# Refining a minibinder against a bacterial NADH-quinone oxidoreductase

The surface covered by the binder ran across a β-sheet of the target, a bacterial NADH-quinone oxidoreductase, and over the sheet's edge to a neighbouring helix and loop. The 70-residue minibinder laid its first helix on the sheet and paired its third strand with the edge. All structures and outcomes described here came from computation, and none was measured.

Target sequence: MEREEVKKRIAEKFGEKVKVAERSPRRIYVYAENDIWVDLADFVFNELDARFDTGAAVDDREGVEVMFFFPFDREHYYLTIKTFAKKPNPELDSISNIIPGAKWIEREIFEMYEVFFRNHPDLRPVLRADTRPKDFYPAKREVKDTHVPPRRRDDGDERADEVEGKPPAGQNP

Starting binder: DEREKEIIETIIDSVVDDDDEDKELARKILQELLNTDRDEYIVYLEKKKRLFILRFIRDGRGISARVEDQ

The two are predicted to dock like this:
Amino acid sequence: MEREEVKKRIAEKFGEKVKVAERSPRRIYVYAENDIWVDLADFVFNELDARFDTGAAVDDREGVEVMFFFPFDREHYYLTIKTFAKKPNPELDSISNIIPGAKWIEREIFEMYEVFFRNHPDLRPVLRADTRPKDFYPAKREVKDTHVPPRRRDDGDERADEVEGKPPAGQNP
Amino acid sequence: DEREKEIIETIIDSVVDDDDEDKELARKILQELLNTDRDEYIVYLEKKKRLFILRFIRDGRGISARVEDQ
């Protein structure tokens, strides 16, 4: 489906409930409020017959932006749907009952960023959390090598002056 | 590859403003995450005066970013 037709059909279906932004010829963003999130995902996947690729999240002080990616491979663009789950206790309706491929990425976002996905068919944490004080070394400048692997300590302490790293995985014991 | 580029650019649009300096640094780091088996990178965005953690979402094959206060 051509990019202009997808934008047209989304605007006809949802009107002012979404904001469509064309960031480039290859990237179209659809911003939606939480209450129409599942309806938007269903329309994109089932009515527009879009392929589901993956998701991403951006965790900020005010909330978590959750994104799902739908490529139109023949037309060479991505349609990305986006919504924002406010803190504290960010929460979103799961799309996994509509789009089974989202099940694992929603679990990852839940574990990493604490976004609770209501009605998820199998929402449980991935065990192996490990955490430890998130010691961060202030990476000096943008030109500094910032390779700092996750630590193996899991006491949850937030000591900023302690930073431990392990080499890239090809170097680990 | 075009898939990785579009995902990276989408995350960059959410993490940094239109400042090209921060974009180039973030883009480079996200591309390294896709080509390595590291779990995360810790980077300081000097213009935003924020530390953020770029983390690989292994099971979903996605990439995410977390912005933390300093």
């Amino acid at each position: 489906m051509e990019r202009e037709e997808v934008k047209k059909r989304i605007a006809e279906k949802f009107g002012e409930k979404v904001k469509v932004a064309e960031r480039s010829p290859r990237r179209i963003y659809v911003y939606a409020e939480n209450d129409i999130w599942v309806d938007l995902a269903d329309f994109v996947f089932n009515e527009l017959d879009a392929r589901f690729d993956t998701g991403a999240a951006v965790d900020d002080r005010e909330g978590v932006e959750v994104m799902f990616f739908f490529p139109f491979d023949r037309e060479h663009y991505y349609l990305t749907i986006k919504t924002f789950a406010k803190k504290p206790n960010p929460e979103l309706d799961s799309i996994s009952n509509i789009i089974p491929g989202a099940k694992w990425i929603e679990r990852e976002i839940f574990e990493m960023y604490e976004v609770f996905f209501r009605n998820h068919p199998d929402l449980r944490p991935v065990l192996r959390a490990d955490t430890r004080p998130k010691d961060f070394y202030p990476a000096k400048r943008e030109v500094k090598d910032t390779h700092v692997p996750p630590r193996r300590r899991d006491d949850g302490d937030e000591r900023a002056d302690e930073v431990e790293g392990k080499p890239p995985a090809g170097q680990n014991p | 590859d075009e898939r990785e580029k579009e995902i990276i650019e989408t995350i960059i649009d959410s993490v940094v403003d239109d400042d090209d300096e921060d974009k180039e640094l973030a883009r480079k780091i996200l591309q390294e995450l896709l080509n390595t088996d590291r779990d995360e990178y810790i980077v300081y965005l000097e213009k935003k005066k924020r530390l953020f953690i770029l983390r690989f979402i292994r099971d979903g094959r996605g990439i995410s970013a977390r912005v933390e206060d300093q």

Each variant was built on the best design so far, called the reference, and compared with it. Target residues are always identified as such, and all others belong to the binder.

## The first helix and the target's sheet

The first variant combined Ile7Ala and Arg55Thr. Ile7, in the first helix, had rested on target Phe69, and Arg55, in the second strand, on target Met112. The variant scored below the starting design, which remained the reference. No reliable binding pose emerged. Shortening both side chains may have removed useful packing, but their effects could not be separated.

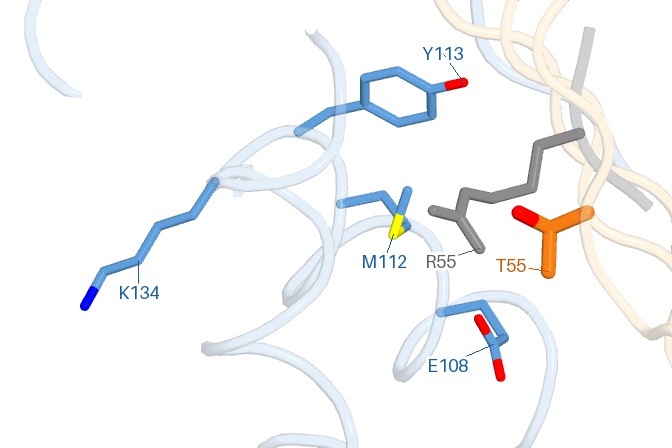
Arg55Thr is shown with the old side chain in gray, the new one in orange, and target Glu108, Met112, Tyr113 and Lys134 in blue. These views use one predicted model apiece and draw its polar contacts as dashes; the text counts only contacts that most of the models share.

Arg3Ser and Thr10Ala both altered the first helix, where Arg3 had formed a salt bridge with target Asp53 and Thr10 had touched target Tyr29 and Phe69. The pair scored about level with the reference and was not adopted. The binder sat differently, with Ser3 grazing target Tyr78 and Ala10 against target Phe69 and Tyr78. The new packing may have offset the lost contacts.

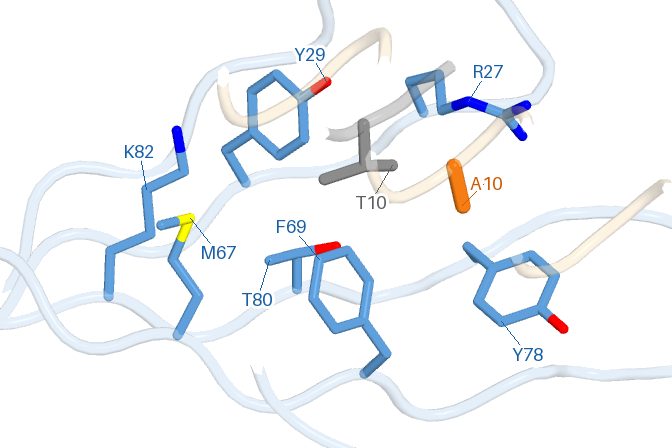
Thr10Ala is shown among target residues including Tyr29, Phe69 and Tyr78.

Arg3Leu changed the same partner of target Asp53, while Gly60Tyr enlarged a loop residue that had no lasting contact. Together they were expected to hurt binding and were dropped. The binder could not be placed with confidence. Leucine cannot hydrogen-bond to an aspartate through its side chain, but the loop might equally have needed glycine's flexibility.

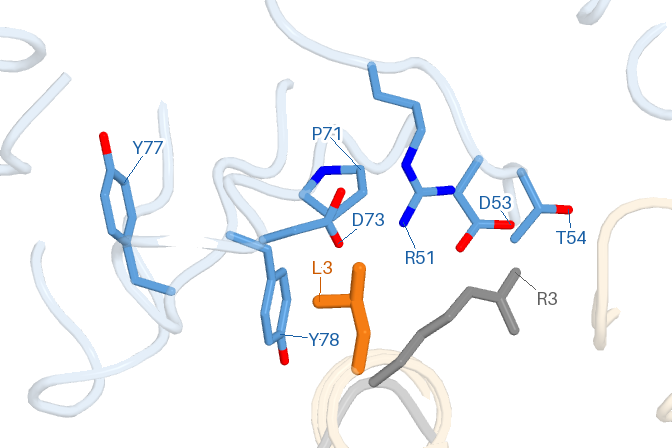
Arg3Leu is shown near target Asp53, Thr54 and Tyr78.

## The binder's strands and the target's helix

In the third strand, Gly62Phe was paired with Ser64Gly. Gly62 had only brushed target Thr54 and Gly55, whereas Ser64 had hydrogen-bonded to target Tyr113. This variant scored above the reference and took its place. In a shifted pose, Phe62 nestled against target Ile105, Glu108, Ile109 and Tyr113. Gly64 made little contact, but neighbouring Ala65 gained a backbone hydrogen bond to target Tyr113. Burying a ring against this largely nonpolar patch was a likely benefit, although the smaller residue at position 64 may also have let the strand settle.

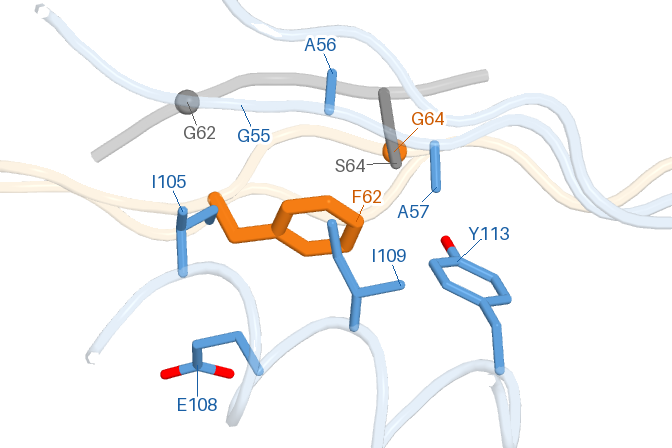
Gly62Phe and Ser64Gly are shown with target Ala57, Ile105, Glu108, Ile109 and Tyr113.

Tyr44Glu and Asp59Lys followed, in the first and second strands. Neither old residue had a steady contact in the reference, though Asp59 had lain near the like-charged target Glu108 in the starting design. The replacements were expected to help, and both were carried forward. Lys59 formed salt bridges with target Glu108 and Glu111, despite approaching target Arg128, while Glu44 found no regular partner. The pose shifted, and Arg61 paired with target Asp53. Matching a positive charge to the acidic helix seemed the simplest explanation, but Lys59 was not tested alone.

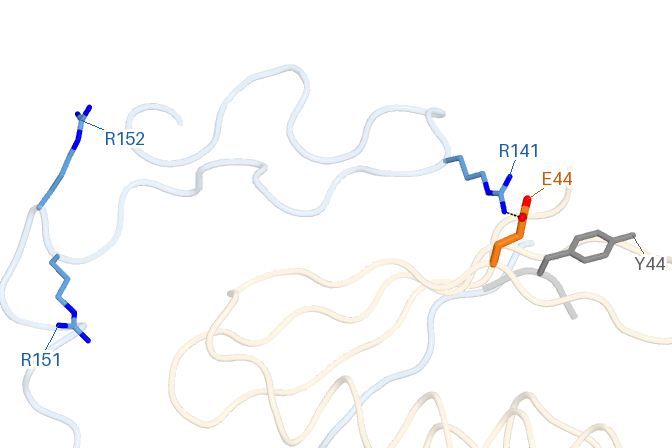
Tyr44Glu is shown with target Arg141, Arg151 and Arg152.

Glu40Tyr and Glu44Gln removed negative charges from the first strand. Glu40 had skimmed target Tyr137, Lys144 and Thr146, and Glu44 had no consistent contact. The variant scored far below the reference and gave no dependable pose. Such sparse contacts did not explain the drop, though longer-range attraction to basic target residues may have mattered.

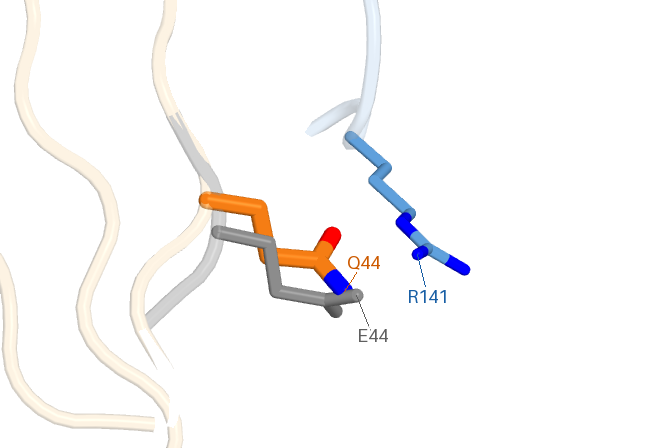
Glu44Gln is shown near target Arg141, with the variant laid onto the earlier design's pose.

Arg38Asp reversed a loop charge that had no steady partner, and Phe62Tyr added a hydroxyl to the ring then lying among target Ala56, Glu108, Ile109, Met112 and Tyr113. This combination was expected to hurt greatly, so the reference stood. There was no trustworthy pose to inspect. Burying a hydroxyl without a hydrogen-bond partner is costly and could have been responsible, as could the charge reversal.

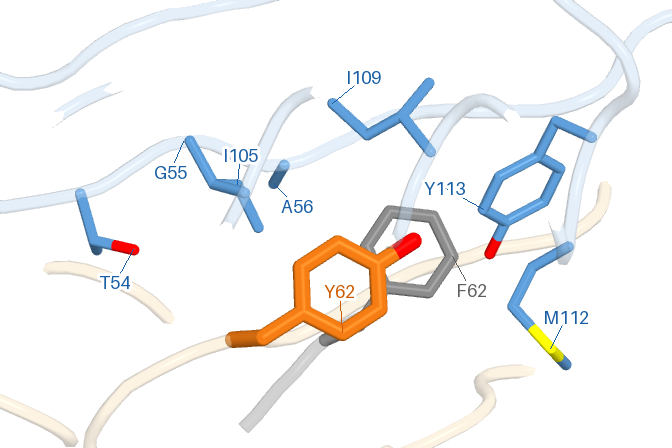
Phe62Tyr is shown among target Ala56, Ile105, Ile109, Met112 and Tyr113.

## The sheet-facing side of the first helix

Arg3Ser and Thr10Ala were tried again, now in a binder carrying Phe62, Gly64, Glu44 and Lys59. Arg3 had still been paired with target Asp53, and Thr10 had still lain on target Tyr29 and Phe69. This time the variant scored above the reference and replaced it. Ser3 hydrogen-bonded to target Asp53, Ala10 kept the same aromatic neighbours, and a shift in pose gave Asp13 and Asp18 further contact with target Arg23. Smaller side chains may have seated the helix better once the strands had changed. Replacements that made no difference in one background could thus be useful in another.

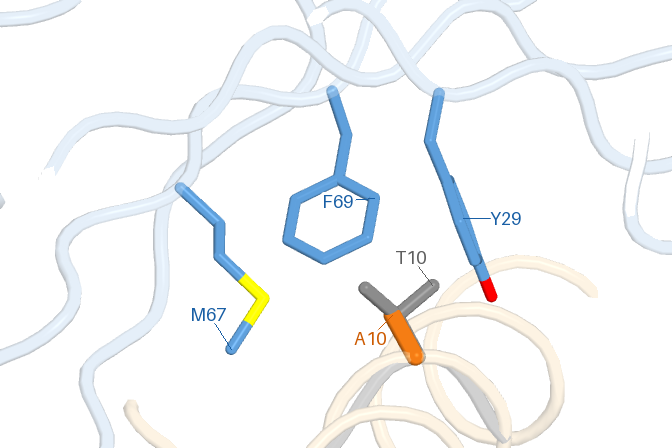
Thr10Ala is shown with target Tyr29, Met67 and Phe69, with the old binder laid onto the new pose.

Ile7Val and Ile11Val each trimmed a carbon from the same helical face. Ile7 had contacted target Thr54 and Phe69, and Ile11 target Val58. The pair was expected to help and became part of the reference. Val7 stayed on target Phe69, while Val11 only lightly touched the sheet. As the binder shifted, Val15 reached target Val58 and Phe62 reached target Ala57. Since the valines themselves made less contact, the gain probably came from the fit of the binder as a whole.

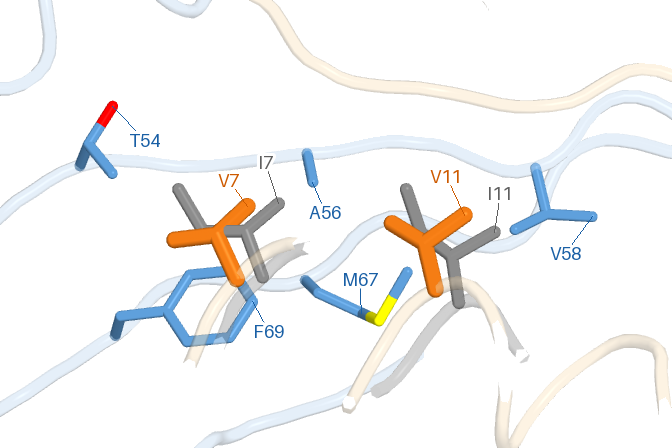
Ile7Val and Ile11Val are shown with target Thr54, Ala56, Val58, Met67 and Phe69, with the old binder laid onto the new pose.

## The hairpin at the edge of the sheet

Ile57Arg and Arg61Lys altered the hairpin formed by the second and third strands. Ile57 had leaned on target Met112, and Arg61 had made a salt bridge with target Asp53. The variant scored below the reference and was set aside. Arg57 still touched target Met112, and Lys61 kept the salt bridge while adding packing and a backbone hydrogen bond with target Thr54. These local contacts did not account for the decline, which may have reflected the binder's different pose.

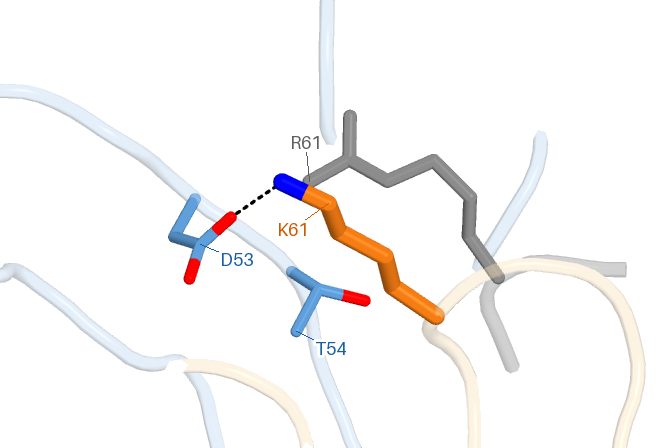
Arg61Lys is shown with target Asp53 and Thr54, with the old binder laid onto the new pose.

Arg61Lys, again changing the partner of target Asp53, was next combined with Leu34Met at a second-helix position with no stable contact. These replacements were also expected to hurt. Met34 stayed out of the interface and Lys61 engaged target Asp53 and Thr54 as before, but Lys59 lost target Glu111 and Phe62 lost target Tyr113. The lysine at position 61 may have drawn the hairpin toward the sheet at the expense of its hold on the target's helix.

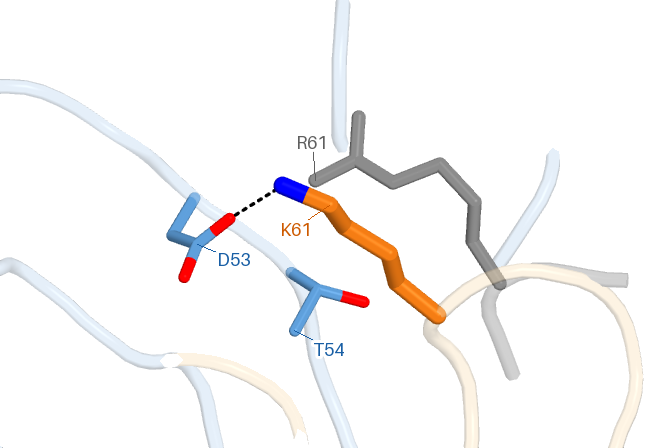
Target Asp53 and Thr54 are shown beside Arg61Lys, with the old binder superimposed on the new pose.

Arg55Leu and Gly64Glu changed both strands of the hairpin. Arg55 by then had no persistent contact, and Gly64 had lain just within reach of target Ala57 and Tyr113. The result scored far below the reference. Leu55 met target Tyr137, and Glu64 lay against target Met112 and hydrogen-bonded to target Tyr113. However, Ile57 left target Met112 and Glu6 lost its salt bridge with target Arg26. A larger, charged residue at position 64 may have displaced the binder, although Leu55 could have contributed.

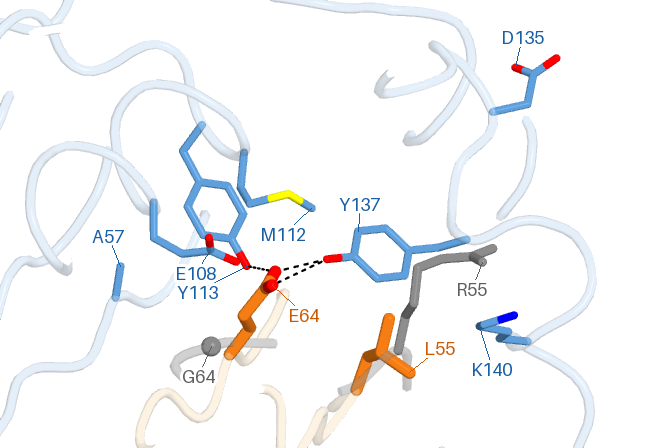
Gly64Glu and Arg55Leu are shown with target Ala57, Met112, Tyr113 and Tyr137.

Ile57Arg returned alongside Ile63Leu. Ile57 had rested on target Met112, while Ile63 had made only glancing contact with target Ala56 and Ala57. The pair was expected to hurt substantially and was not kept. Arg57 formed a salt bridge with target Glu108, and the Leu63 backbone bonded to that of target Ala57, but Lys59 parted from target Glu111 and Arg66 from target Tyr113. Both variants containing Arg57 had lost ground, suggesting that a nonpolar residue suited this position, though neither isolated it.

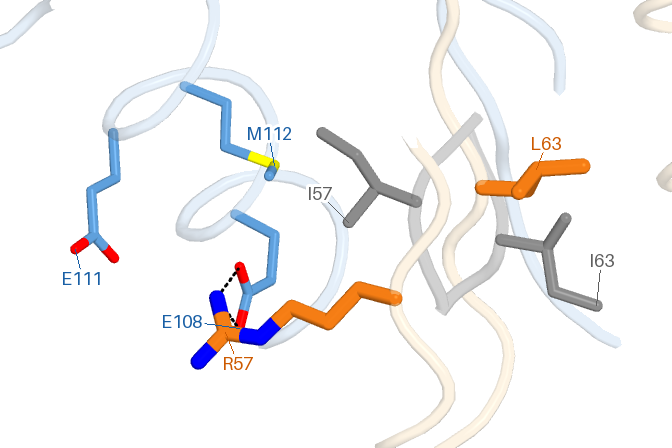
Ile57Arg and Ile63Leu are shown with target Glu108, Glu111 and Met112, with the old binder laid onto the new pose.

## The first strand and the rim of the interface

Leu45Glu was tested with Arg55Thr. Leu45 had packed against His147 and Pro149 in the target's loop, whereas Arg55 had no regular partner. This variant scored well below the reference. Glu45 made no lasting contact and Thr55 scarcely reached target Met112 and Tyr113, while Ile57 lost target Met112 and Lys59 its bridge to target Glu111. Glutamate was probably a poor substitute for leucine against the loop's rings. Still, every variant that replaced Arg55 had fared worse, so an indirect role for that arginine remained possible.

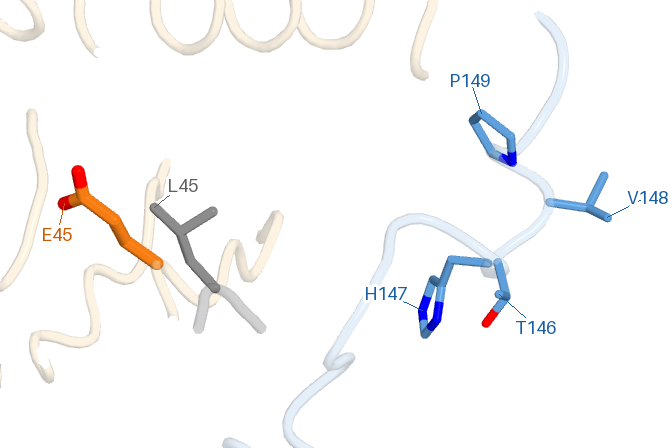
Leu45Glu is shown with target Thr146, His147, Val148 and Pro149.

Val43Ile, at a first-strand position without steady contact, accompanied another Arg61Lys replacement opposite target Asp53. The variant scored below the reference. Ile43 found no partner, and Lys61 lay on target Thr54 without the salt bridge. Once more, Lys59 lost target Glu111 and Phe62 lost target Tyr113. Lys61 had now accompanied a decline with three different companions, touching target Thr54 in an altered pose each time. This suggested that arginine's reach and shape mattered in addition to its charge.

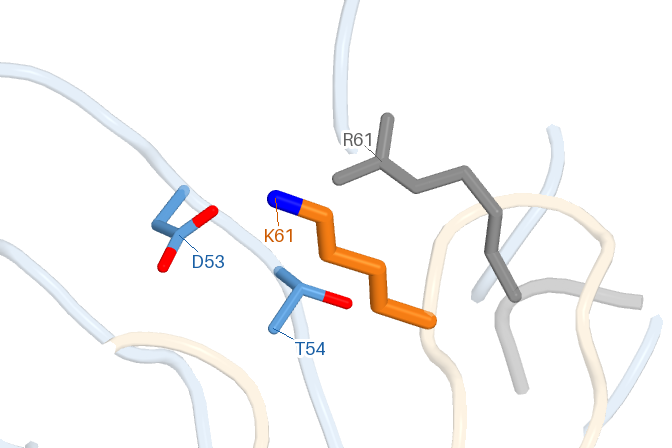
Arg61Lys is shown next to target Asp53 and Thr54.

Glu2Val and Val67Gly lay near opposite ends of the chain. Glu2 had formed a salt bridge with target Arg26, and the Val67 backbone had paired with that of target Asp59. The replacements were expected to hurt severely, and no convincing pose was found. Valine could not have kept the salt bridge, and glycine, though capable of backbone pairing, tends to loosen a strand. Either might have caused the loss.

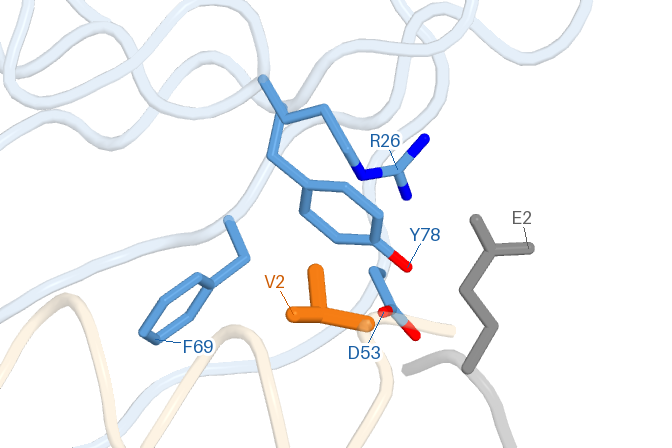
Glu2Val is shown with target Arg26, Asp53, Phe69 and Tyr78, with the variant laid onto the earlier design's pose.

Glu40Trp was combined with Arg66His. Glu40 had grazed target Phe136 and Tyr137, while Arg66 had formed a salt bridge with target Asp59 and lain against target Tyr113. The variant scored far below the reference. Trp40 settled on target Phe136, and His66 touched target Asp59 with a hydrogen bond in place of the salt bridge. Lys59 also lost target Glu111, and Phe62 lost target Ile105. The shorter, mostly neutral histidine may have anchored the strand less well, but both variants that put an aromatic residue at position 40 had dropped sharply, so the cause remained open.

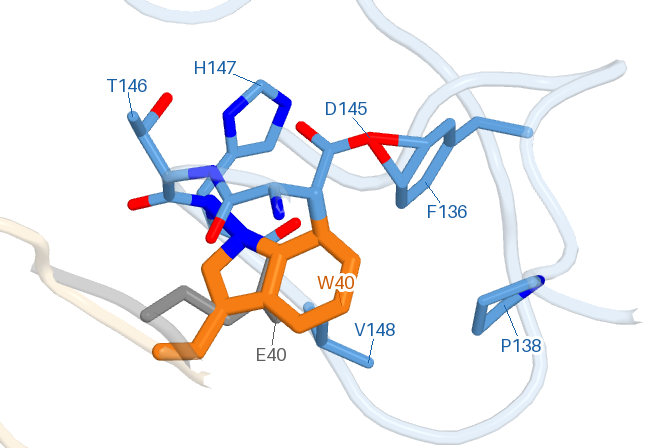
Glu40Trp is shown with target Phe136, Pro138 and His147, with the old binder laid onto the new pose.

## The interface as a whole

The best design was the reference established by Ile7Val and Ile11Val, which also carried Arg3Ser, Thr10Ala, Tyr44Glu, Asp59Lys, Gly62Phe and Ser64Gly. It scored far above the starting design, and its interface was predicted with confidence.

Final binder: DESEKEVIEAVIDSVVDDDDEDKELARKILQELLNTDRDEYIVELEKKKRLFILRFIRKGRFIGARVEDQ

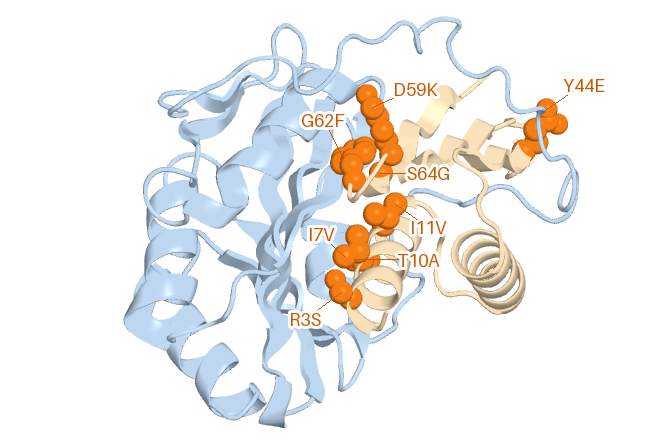
The whole final complex is shown with the target in pale blue, the binder in pale orange, and side chains that differ from the start as orange spheres.

At the sheet's edge, the predictions favored a strand whose backbone, at Ala65 and Val67, paired with target Ala57 and Asp59. They favored phenylalanine at position 62, against the nonpolar patch around target Ile105, Ile109, Met112 and Tyr113, together with glycine at position 64. Nonpolar Ile57 and Leu45 extended the packing to target Met112 and the target's loop. On the first helix, modest side chains were preferred once the strands had changed: serine at position 3, alanine at 10, and valine at 7 and 11.

Around this core, the favored design matched the target's charges. Glu2, Glu6, Glu9, Asp13 and Asp18 faced target Arg23, Arg26 and Arg27, while Lys59, Arg61 and Arg66 met target Glu111, Asp53 and Asp59, respectively.

Because replacements came in pairs, the warnings were less certain. The most consistent were against lysine at position 61, arginine at 57, aromatic residues at 40 and the loss of Arg55. Single variants also cast doubt on tyrosine at 62, glutamate at 45 or 64, and glycine at 67. Overall, the predictions favored keeping the binder seated on both the target's sheet and its helix over gaining a local contact that disturbed that fit.